How does a binder get a grip on a surface made largely of small side chains, aliphatic groups and backbone? The site in question, near the N-terminus of a bacterial phenylacetic acid degradation protein, offers no aromatic ring to stack against. It runs from a short helix into a loop, with a glutamate on either side.

The target sequence is: MSQQLPGLAELQATTIGLLPETLGLRFTAAAPDKIVAELPVTRALCTQPGTLHGGAIMAFADTLGAYGTALNLPEGAGTTTIESKTNFFARGIEGEKVIGECTPLHLRRRTMVWQTRVTRADGTLVAQITQTQIVLPPAKRPR

The binder is a nanobody, numbered sequentially along its chain, and it starts as: EVQLVESGGGLVQAGGSLRLSCVASGIILEDHRMAWYRQPPGNERDWVATIFYDRTAYADSVKGRFTVSRDNAKNTLYLQMNSLEPEDTATYYCWDLNNRIWGQGTLVTVSS

Modelled complex:
């Protein structure tokens, strides 16, 4: 089976019953070189009333980096996160949404590095994430 | 060893129905995200439906006509296909999202 891009509904369906669905994460674009999603800032995702939890931002971004990697994996390969670093610049605001745009910094056979920028709808930079995914080869890789 | 074996395909007139089965071995199907895909002749493989526990999602082209379900006691995934159209002609595959494993496929041909 040749590698092909999933439609957004197909991609979204992979989250049912899992953390990205619980967060309310909605994909709005998906390509091998870009994942874009929205995160509604509900009270349940806040660290205190009005303010999006830094951990929620990290979980949101982690998902985007993992999904970006998944769109670039060879058949049968897996991935895991080995590092993720977040810089926080501004707060996410309860009742609004934040937008995550995940783009590649490095896509190679063994490692993939992503940058995710998290912004408010008005363009304010909320956080920047750099995330390293390692590519896990299939157990019995053909030569 | 994980195996997925589809069955229930065949030739059917437009407007008819078919029920596809996917019997799983080597996994407890209830614990996995499972999906149906289809590959029309000469075309790319298209997503049809996904199921995980009691949650389901469908491609727009099949919503309202197809129903995905599972029987955990039989470790079997089903696809009930109603109001079939010629454009539904394809080889249908079940897919284990957790293990990233395909079945061998079952051919459905819908005649006009």
């Amino acid at each position: 089976m040749s590698q092909q891009l999933p439609g957004l509904a197909e991609l979204q369906a992979t989250t049912i019953g899992l953390l990205p669905e619980t967060l309310g994460l909605r994909f709005t674009a998906a390509a091998p070189d870009k994942i874009v999603a929205e995160l509604p800032v509900t009270r349940a995702l806040c660290t205190q009333p009005g303010t999006l939890h830094g951990g929620a931002i990290m979980a949101f971004a982690d998902t985007l980096g993992a999904y970006g990697t998944a769109l670039n994996l060879p058949e049968g390969a897996g991935t895991t996160t080995i590092e993720s670093k977040t810089n926080f610049f501004a707060r996410g605001i309860e009742g609004e949404k934040v937008i995550g745009e995940c783009t590649p910094l490095h896509l190679r056979r063994r490692t993939m590095v992503w940058q995710t920028r998290v912004t408010r709808a008005d363009g304010t930079l909320v956080a920047q994430i750099t995330q390293t995914q390692i590519v896990l080869p299939p157990a019995k890789r053909p030569r | 060893e994980v195996q997925l074996v589809e069955s229930g395909g065949g030739l059917v007139q437009a407007g008819g129905s078919l029920r596809l089965s996917c019997v799983a071995s080597g996994i407890i199907l209830e614990d996995h995200r499972m999906a149906w895909y289809r590959q029309p002749p000469g075309n790319e493989r298209d997503w049809v439906a996904t199921i995980f526990y009691d949650r389901t999602a469908y491609a727009d082209s099949v919503k309202g006509r197809f129903t995905v379900s599972r029987d955990n006691a039989k470790n079997t995934l089903y696809l009930q296909m109603n109001s079939l159209e010629p454009e539904d002609t394809a080889t249908y595959y079940c897919w284990d999202l957790n293990n990233r494993i395909w079945g061998q496929g079952t051919l459905v041909t819908v005649s006009s």

All the structures and binding outcomes here come from computation, and none has been measured. At the outset, the nanobody's framework meets the target's helix, with Y37 hydrogen-bonded to the target's E10 and W47 lying against the target's A9, E10 and A13. CDR2 covers the target's loop from I16 to L18. Each candidate is built from, and compared with, the best design so far, which we call the parent sequence.

We begin in CDR2 with R55D and A57M. The binder's R55 rests on the target's I16 and forms a salt bridge with its E21, while A57 touches the target's A13. Predicted affinity decreases sharply, and no reliable binding arrangement emerges. Aspartate would face a like charge, and methionine may crowd the helix, but we cannot separate the two effects.

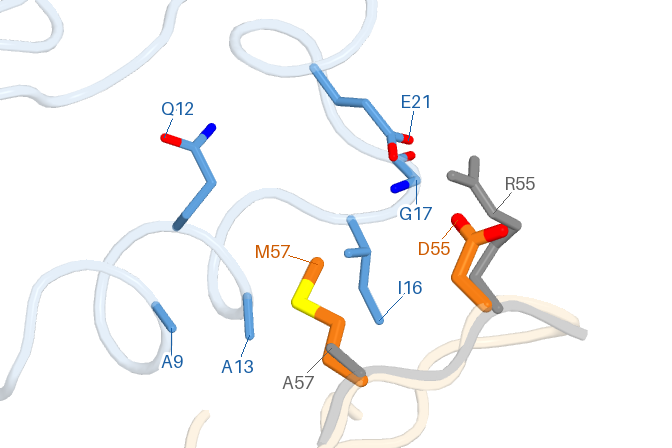
R55D and A57M laid onto the earlier design's pose near the target's A13, I16 and E21, with old side chains gray, new ones orange and target residues blue. Dashes in these pictures mark polar contacts in a single prediction; the text goes by what most predictions agree on, which may be fewer bonds.

Next come T50S in CDR2 and L97V in CDR3, whose original side chains contact the target's A13 and T14, respectively. The result is a large decrease in predicted affinity, with the binder's placement uncertain. Both replacements remove a carbon, so either could loosen the fit against the helix.

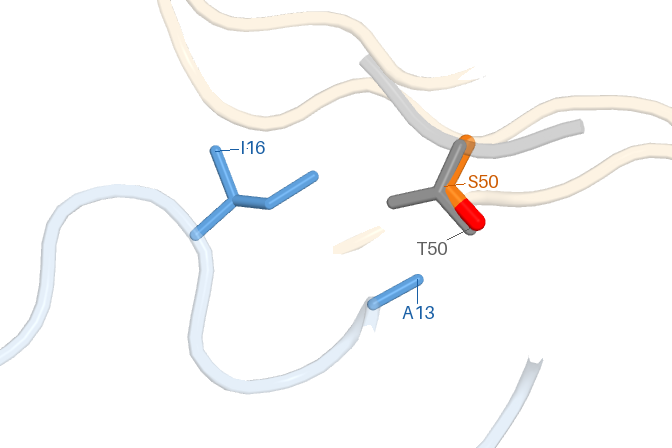
T50S beside the target's A13 and I16.

Still working from the starting design, we try R55H with L97I, changing the partners of the target's I16 and E21 and of its T14. Predicted affinity decreases, and there is no dependable model of the complex. Histidine is shorter than arginine and mostly neutral, so it probably cannot keep the salt bridge, though isoleucine's different branching may also matter.

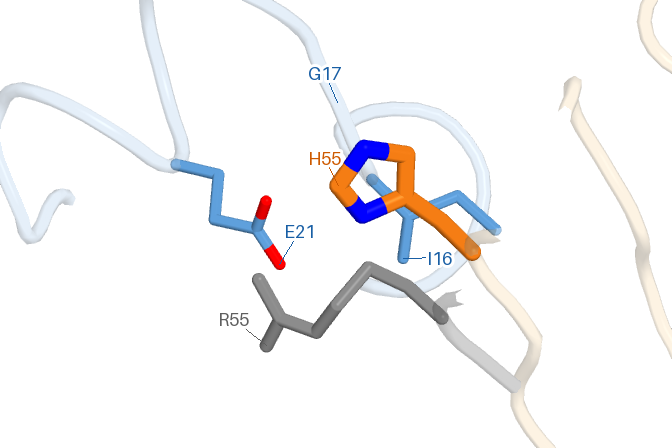
R55H with the target's I16, G17 and E21.

Now take F52Y, where the binder's phenylalanine lies across the target's I16, G17 and L18. Predicted affinity increases greatly, and this candidate becomes the parent sequence. Tyrosine touches the same residues. Its hydroxyl may suit a partly exposed position near loop backbone, but the contacts do not explain the gain.

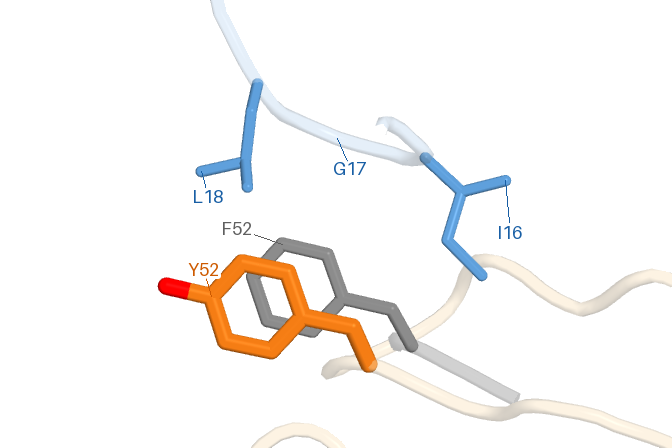
F52Y against the target's I16, G17 and L18.

The following candidate pairs R55V with R100W. R55 pairs with the target's E21, whereas R100, in CDR3, only grazes the target's G76 and A77. We see a steep decrease in predicted affinity and no trustworthy pose. Valine cannot form a salt bridge, tryptophan adds bulk, and together they remove two positive charges, so several causes are plausible.

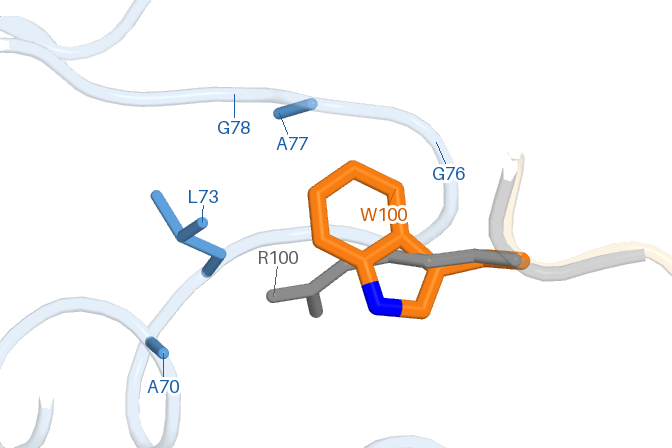
R100W laid onto the earlier design's pose, near the target's G76, A77 and G78.

Consider R33M together with Y52F. In CDR1, R33 hydrogen-bonds to the backbone of the target's T14 and touches its L18, while Y52 covers the target's loop. Predicted affinity is essentially unchanged, and the parent sequence stays. M33 leans on the target's T14 without the hydrogen bond, and F52 keeps the loop contacts. This candidate is simply the starting design plus R33M, yet it matches the tyrosine version, which suggests that methionine is helpful in its own right.

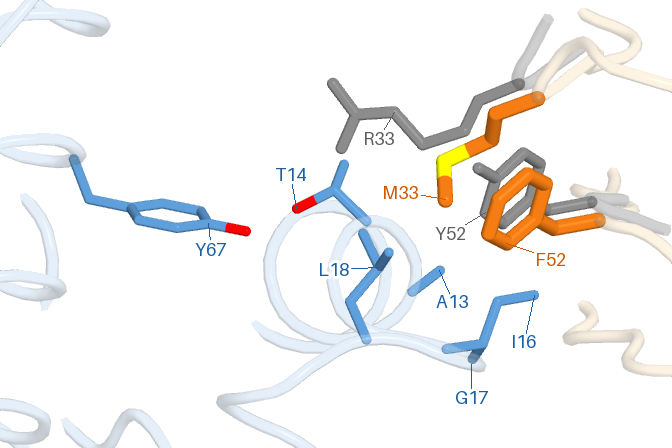
R33M and Y52F around the target's T14, I16, G17 and L18.

With R33Y and L97P, we alter side chains that both meet the target's T14, with R33 also reaching its L18. Predicted affinity decreases heavily, and the binder finds no convincing position. A rigid ring may fit poorly where a flexible chain lay, or proline may distort CDR3.

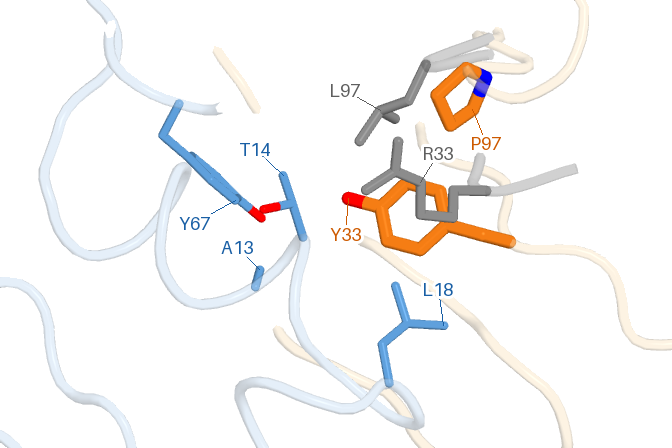
R33Y and L97P near the target's T14 and L18.

Then we combine R33M with Y52N, again replacing the arginine that bonds to the target's T14 backbone and the ring over its I16, G17 and L18. Here predicted affinity increases, and both replacements enter the parent sequence. M33 nestles against the target's T14 and L18, while N52 touches the target's I16 and hydrogen-bonds to its backbone. Since methionine with F52 only equalled the previous parent, asparagine appears to make the difference, probably because its amide satisfies an exposed backbone group.

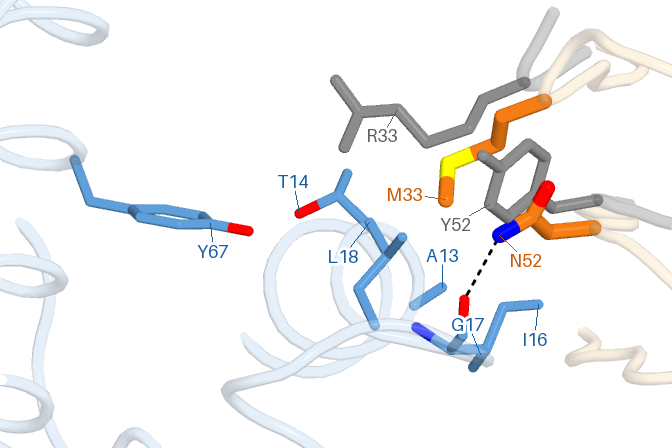
R33M and Y52N with the target's T14, I16, G17 and L18.

In this parent sequence, the binder's R100 hydrogen-bonds to the backbone of the target's A77, and we try R100K. Predicted affinity holds about level, so lysine is not adopted. It makes the same hydrogen bond, suggesting that either long, positive side chain can serve here.

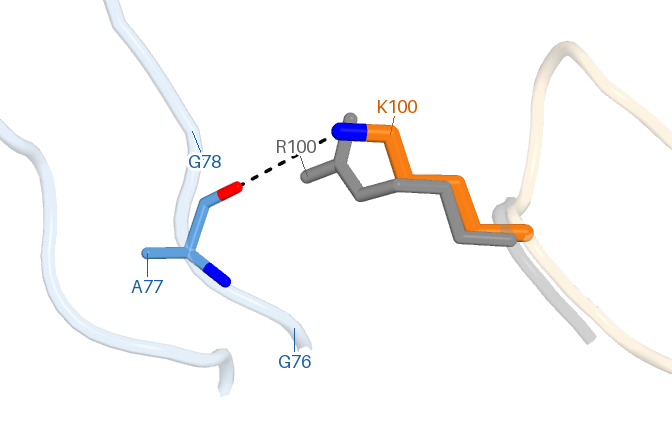
R100K beside the target's G76, A77 and G78.

Now R100K is joined by Y53R, which changes a CDR2 tyrosine that just brushes the target's G17, along with the arginine bonded to its A77. Predicted affinity increases, giving us a new parent sequence. Neither new side chain keeps a steady hold on the target. Elsewhere, though, the binder's E44 gains a hydrogen bond to the target's Q4, and A57 reaches the target's I16. As R100K alone is neutral, Y53R is the likelier cause, perhaps through a small shift in how the nanobody sits.

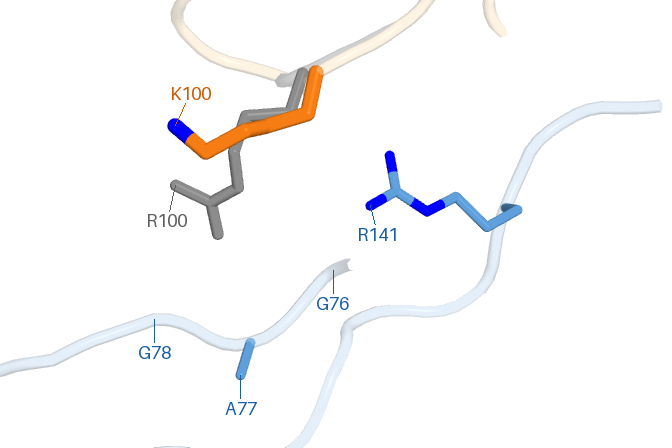
R100K with the target's G76, A77, G78 and R141.

We turn to L97P by itself, replacing the leucine that rests on the target's T14. Predicted affinity decreases by a wide margin. Proline makes no lasting target contact, and the bond from the binder's E44 to the target's Q4 disappears, although K100 now touches the target's G76. Proline's short reach and constrained backbone probably disturb how CDR3 meets the helix.

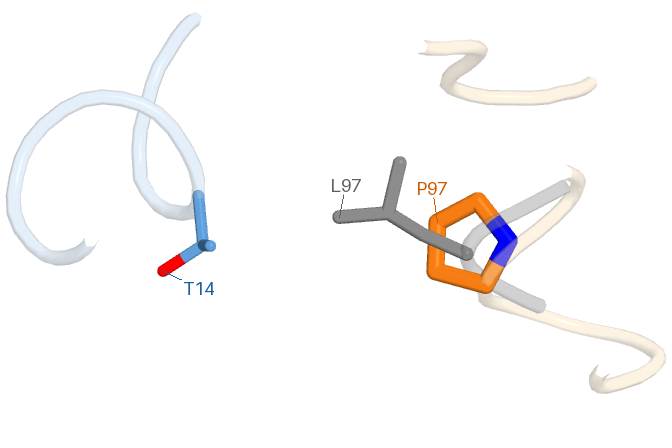
L97P next to the target's T14.

The next replacements are T50Q and N52K. T50 now contacts the target's A13 and I16, and N52 bonds to the backbone of that same I16. A large decrease in predicted affinity follows, without a credible bound structure. Both new side chains are longer and may not fit this close to the target, and lysine also gives up asparagine's amide.

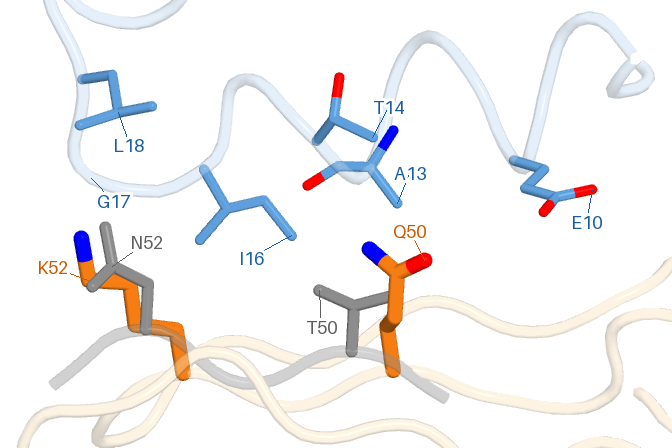
T50Q and N52K near the target's A13, T14, I16 and L18.

What about T56V, at a CDR2 threonine that only skims the target's I16? Predicted affinity hardly moves, and the parent sequence is kept. Valine is just as peripheral, so exchanging a hydroxyl for a methyl seems to matter little. The binder's E44 loses its bond to the target's Q4, and T50 its contact with the target's I16, at no evident cost.

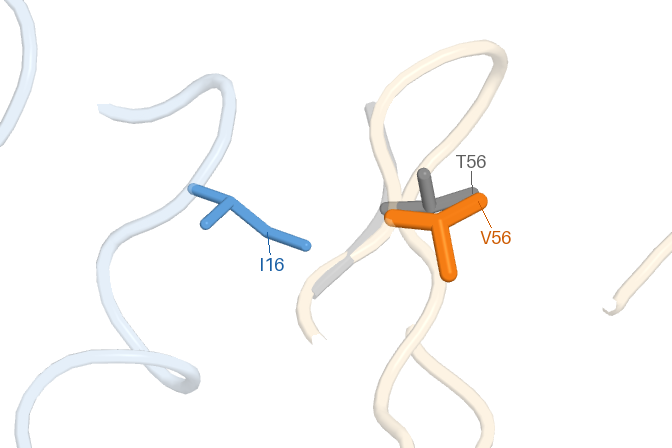
T56V beside the target's I16.

R55K revisits the arginine that lies along the target's I16 and pairs with its E21. Predicted affinity stays about the same, and we retain arginine. Lysine preserves both interactions, consistent with a need for length and positive charge. The target's Q4 exchanges its hydrogen bond with the binder's E44 for a backbone hydrogen bond involving R45.

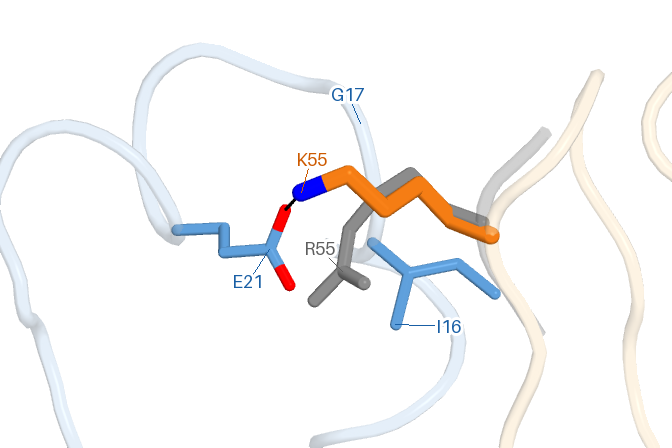
R55K with the target's I16, G17 and E21.

L97R puts a charged residue in place of the leucine against the target's T14. There is no appreciable change in predicted affinity, so leucine remains. Arginine also touches the target's T14, presumably through its aliphatic stem, while the binder's E44 again lets go of the target's Q4.

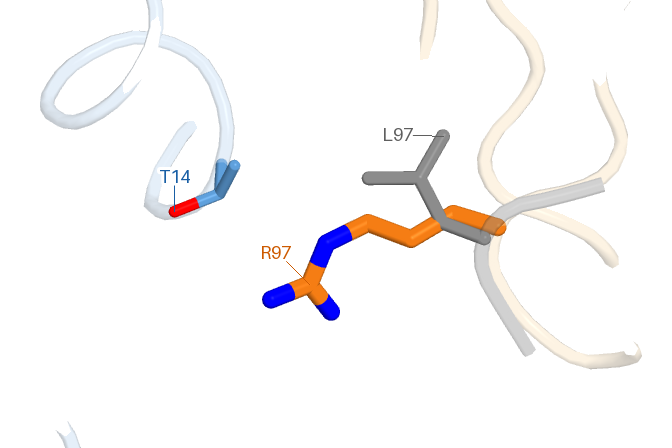
L97R next to the target's T14.

The best design overall therefore carries R33M, F52N, Y53R and R100K. Its predicted affinity is far above that of the starting design, and its interface is modelled with confidence.

Its sequence is: EVQLVESGGGLVQAGGSLRLSCVASGIILEDHMMAWYRQPPGNERDWVATINRDRTAYADSVKGRFTVSRDNAKNTLYLQMNSLEPEDTATYYCWDLNNKIWGQGTLVTVSS

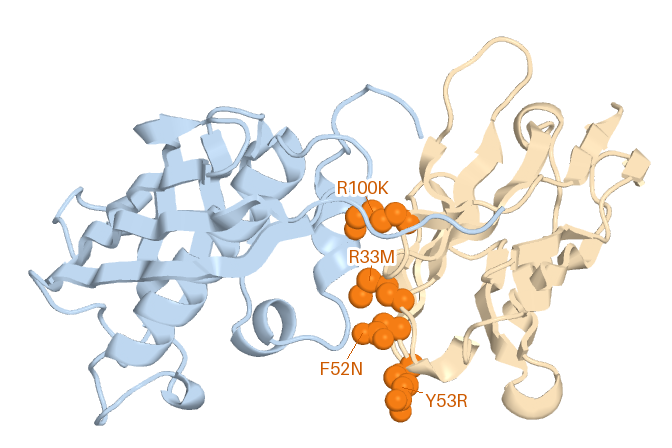
The whole final complex, with the target pale blue, the binder pale orange and the side chains that differ from the start as orange spheres.

So what does this target want? The predictions favor close nonpolar contact along its helix and loop, secured by well-placed polar groups. The binder's Y37 and W47 hold the helix around the target's E10, though neither is varied here. Position 33 does well with a flexible methionine against the target's T14 and L18. At position 52, asparagine bonding to the target's I16 backbone is preferred to phenylalanine when M33 is present. Position 55 appears to need arginine or lysine to reach the target's E21, and position 97 accepts leucine or arginine against the target's T14. Arginine at 53 seems to help indirectly, while positions 56 and 100 tolerate conservative replacements.

The clearest thing to avoid is proline at 97. The predictions also argue against losing the positive charge at 55, resizing T50, enlarging A57, shortening or rebranching L97, or introducing tyrosine at 33, lysine at 52 or tryptophan at 100. Those warnings are more tentative, because each comes from candidates with paired replacements.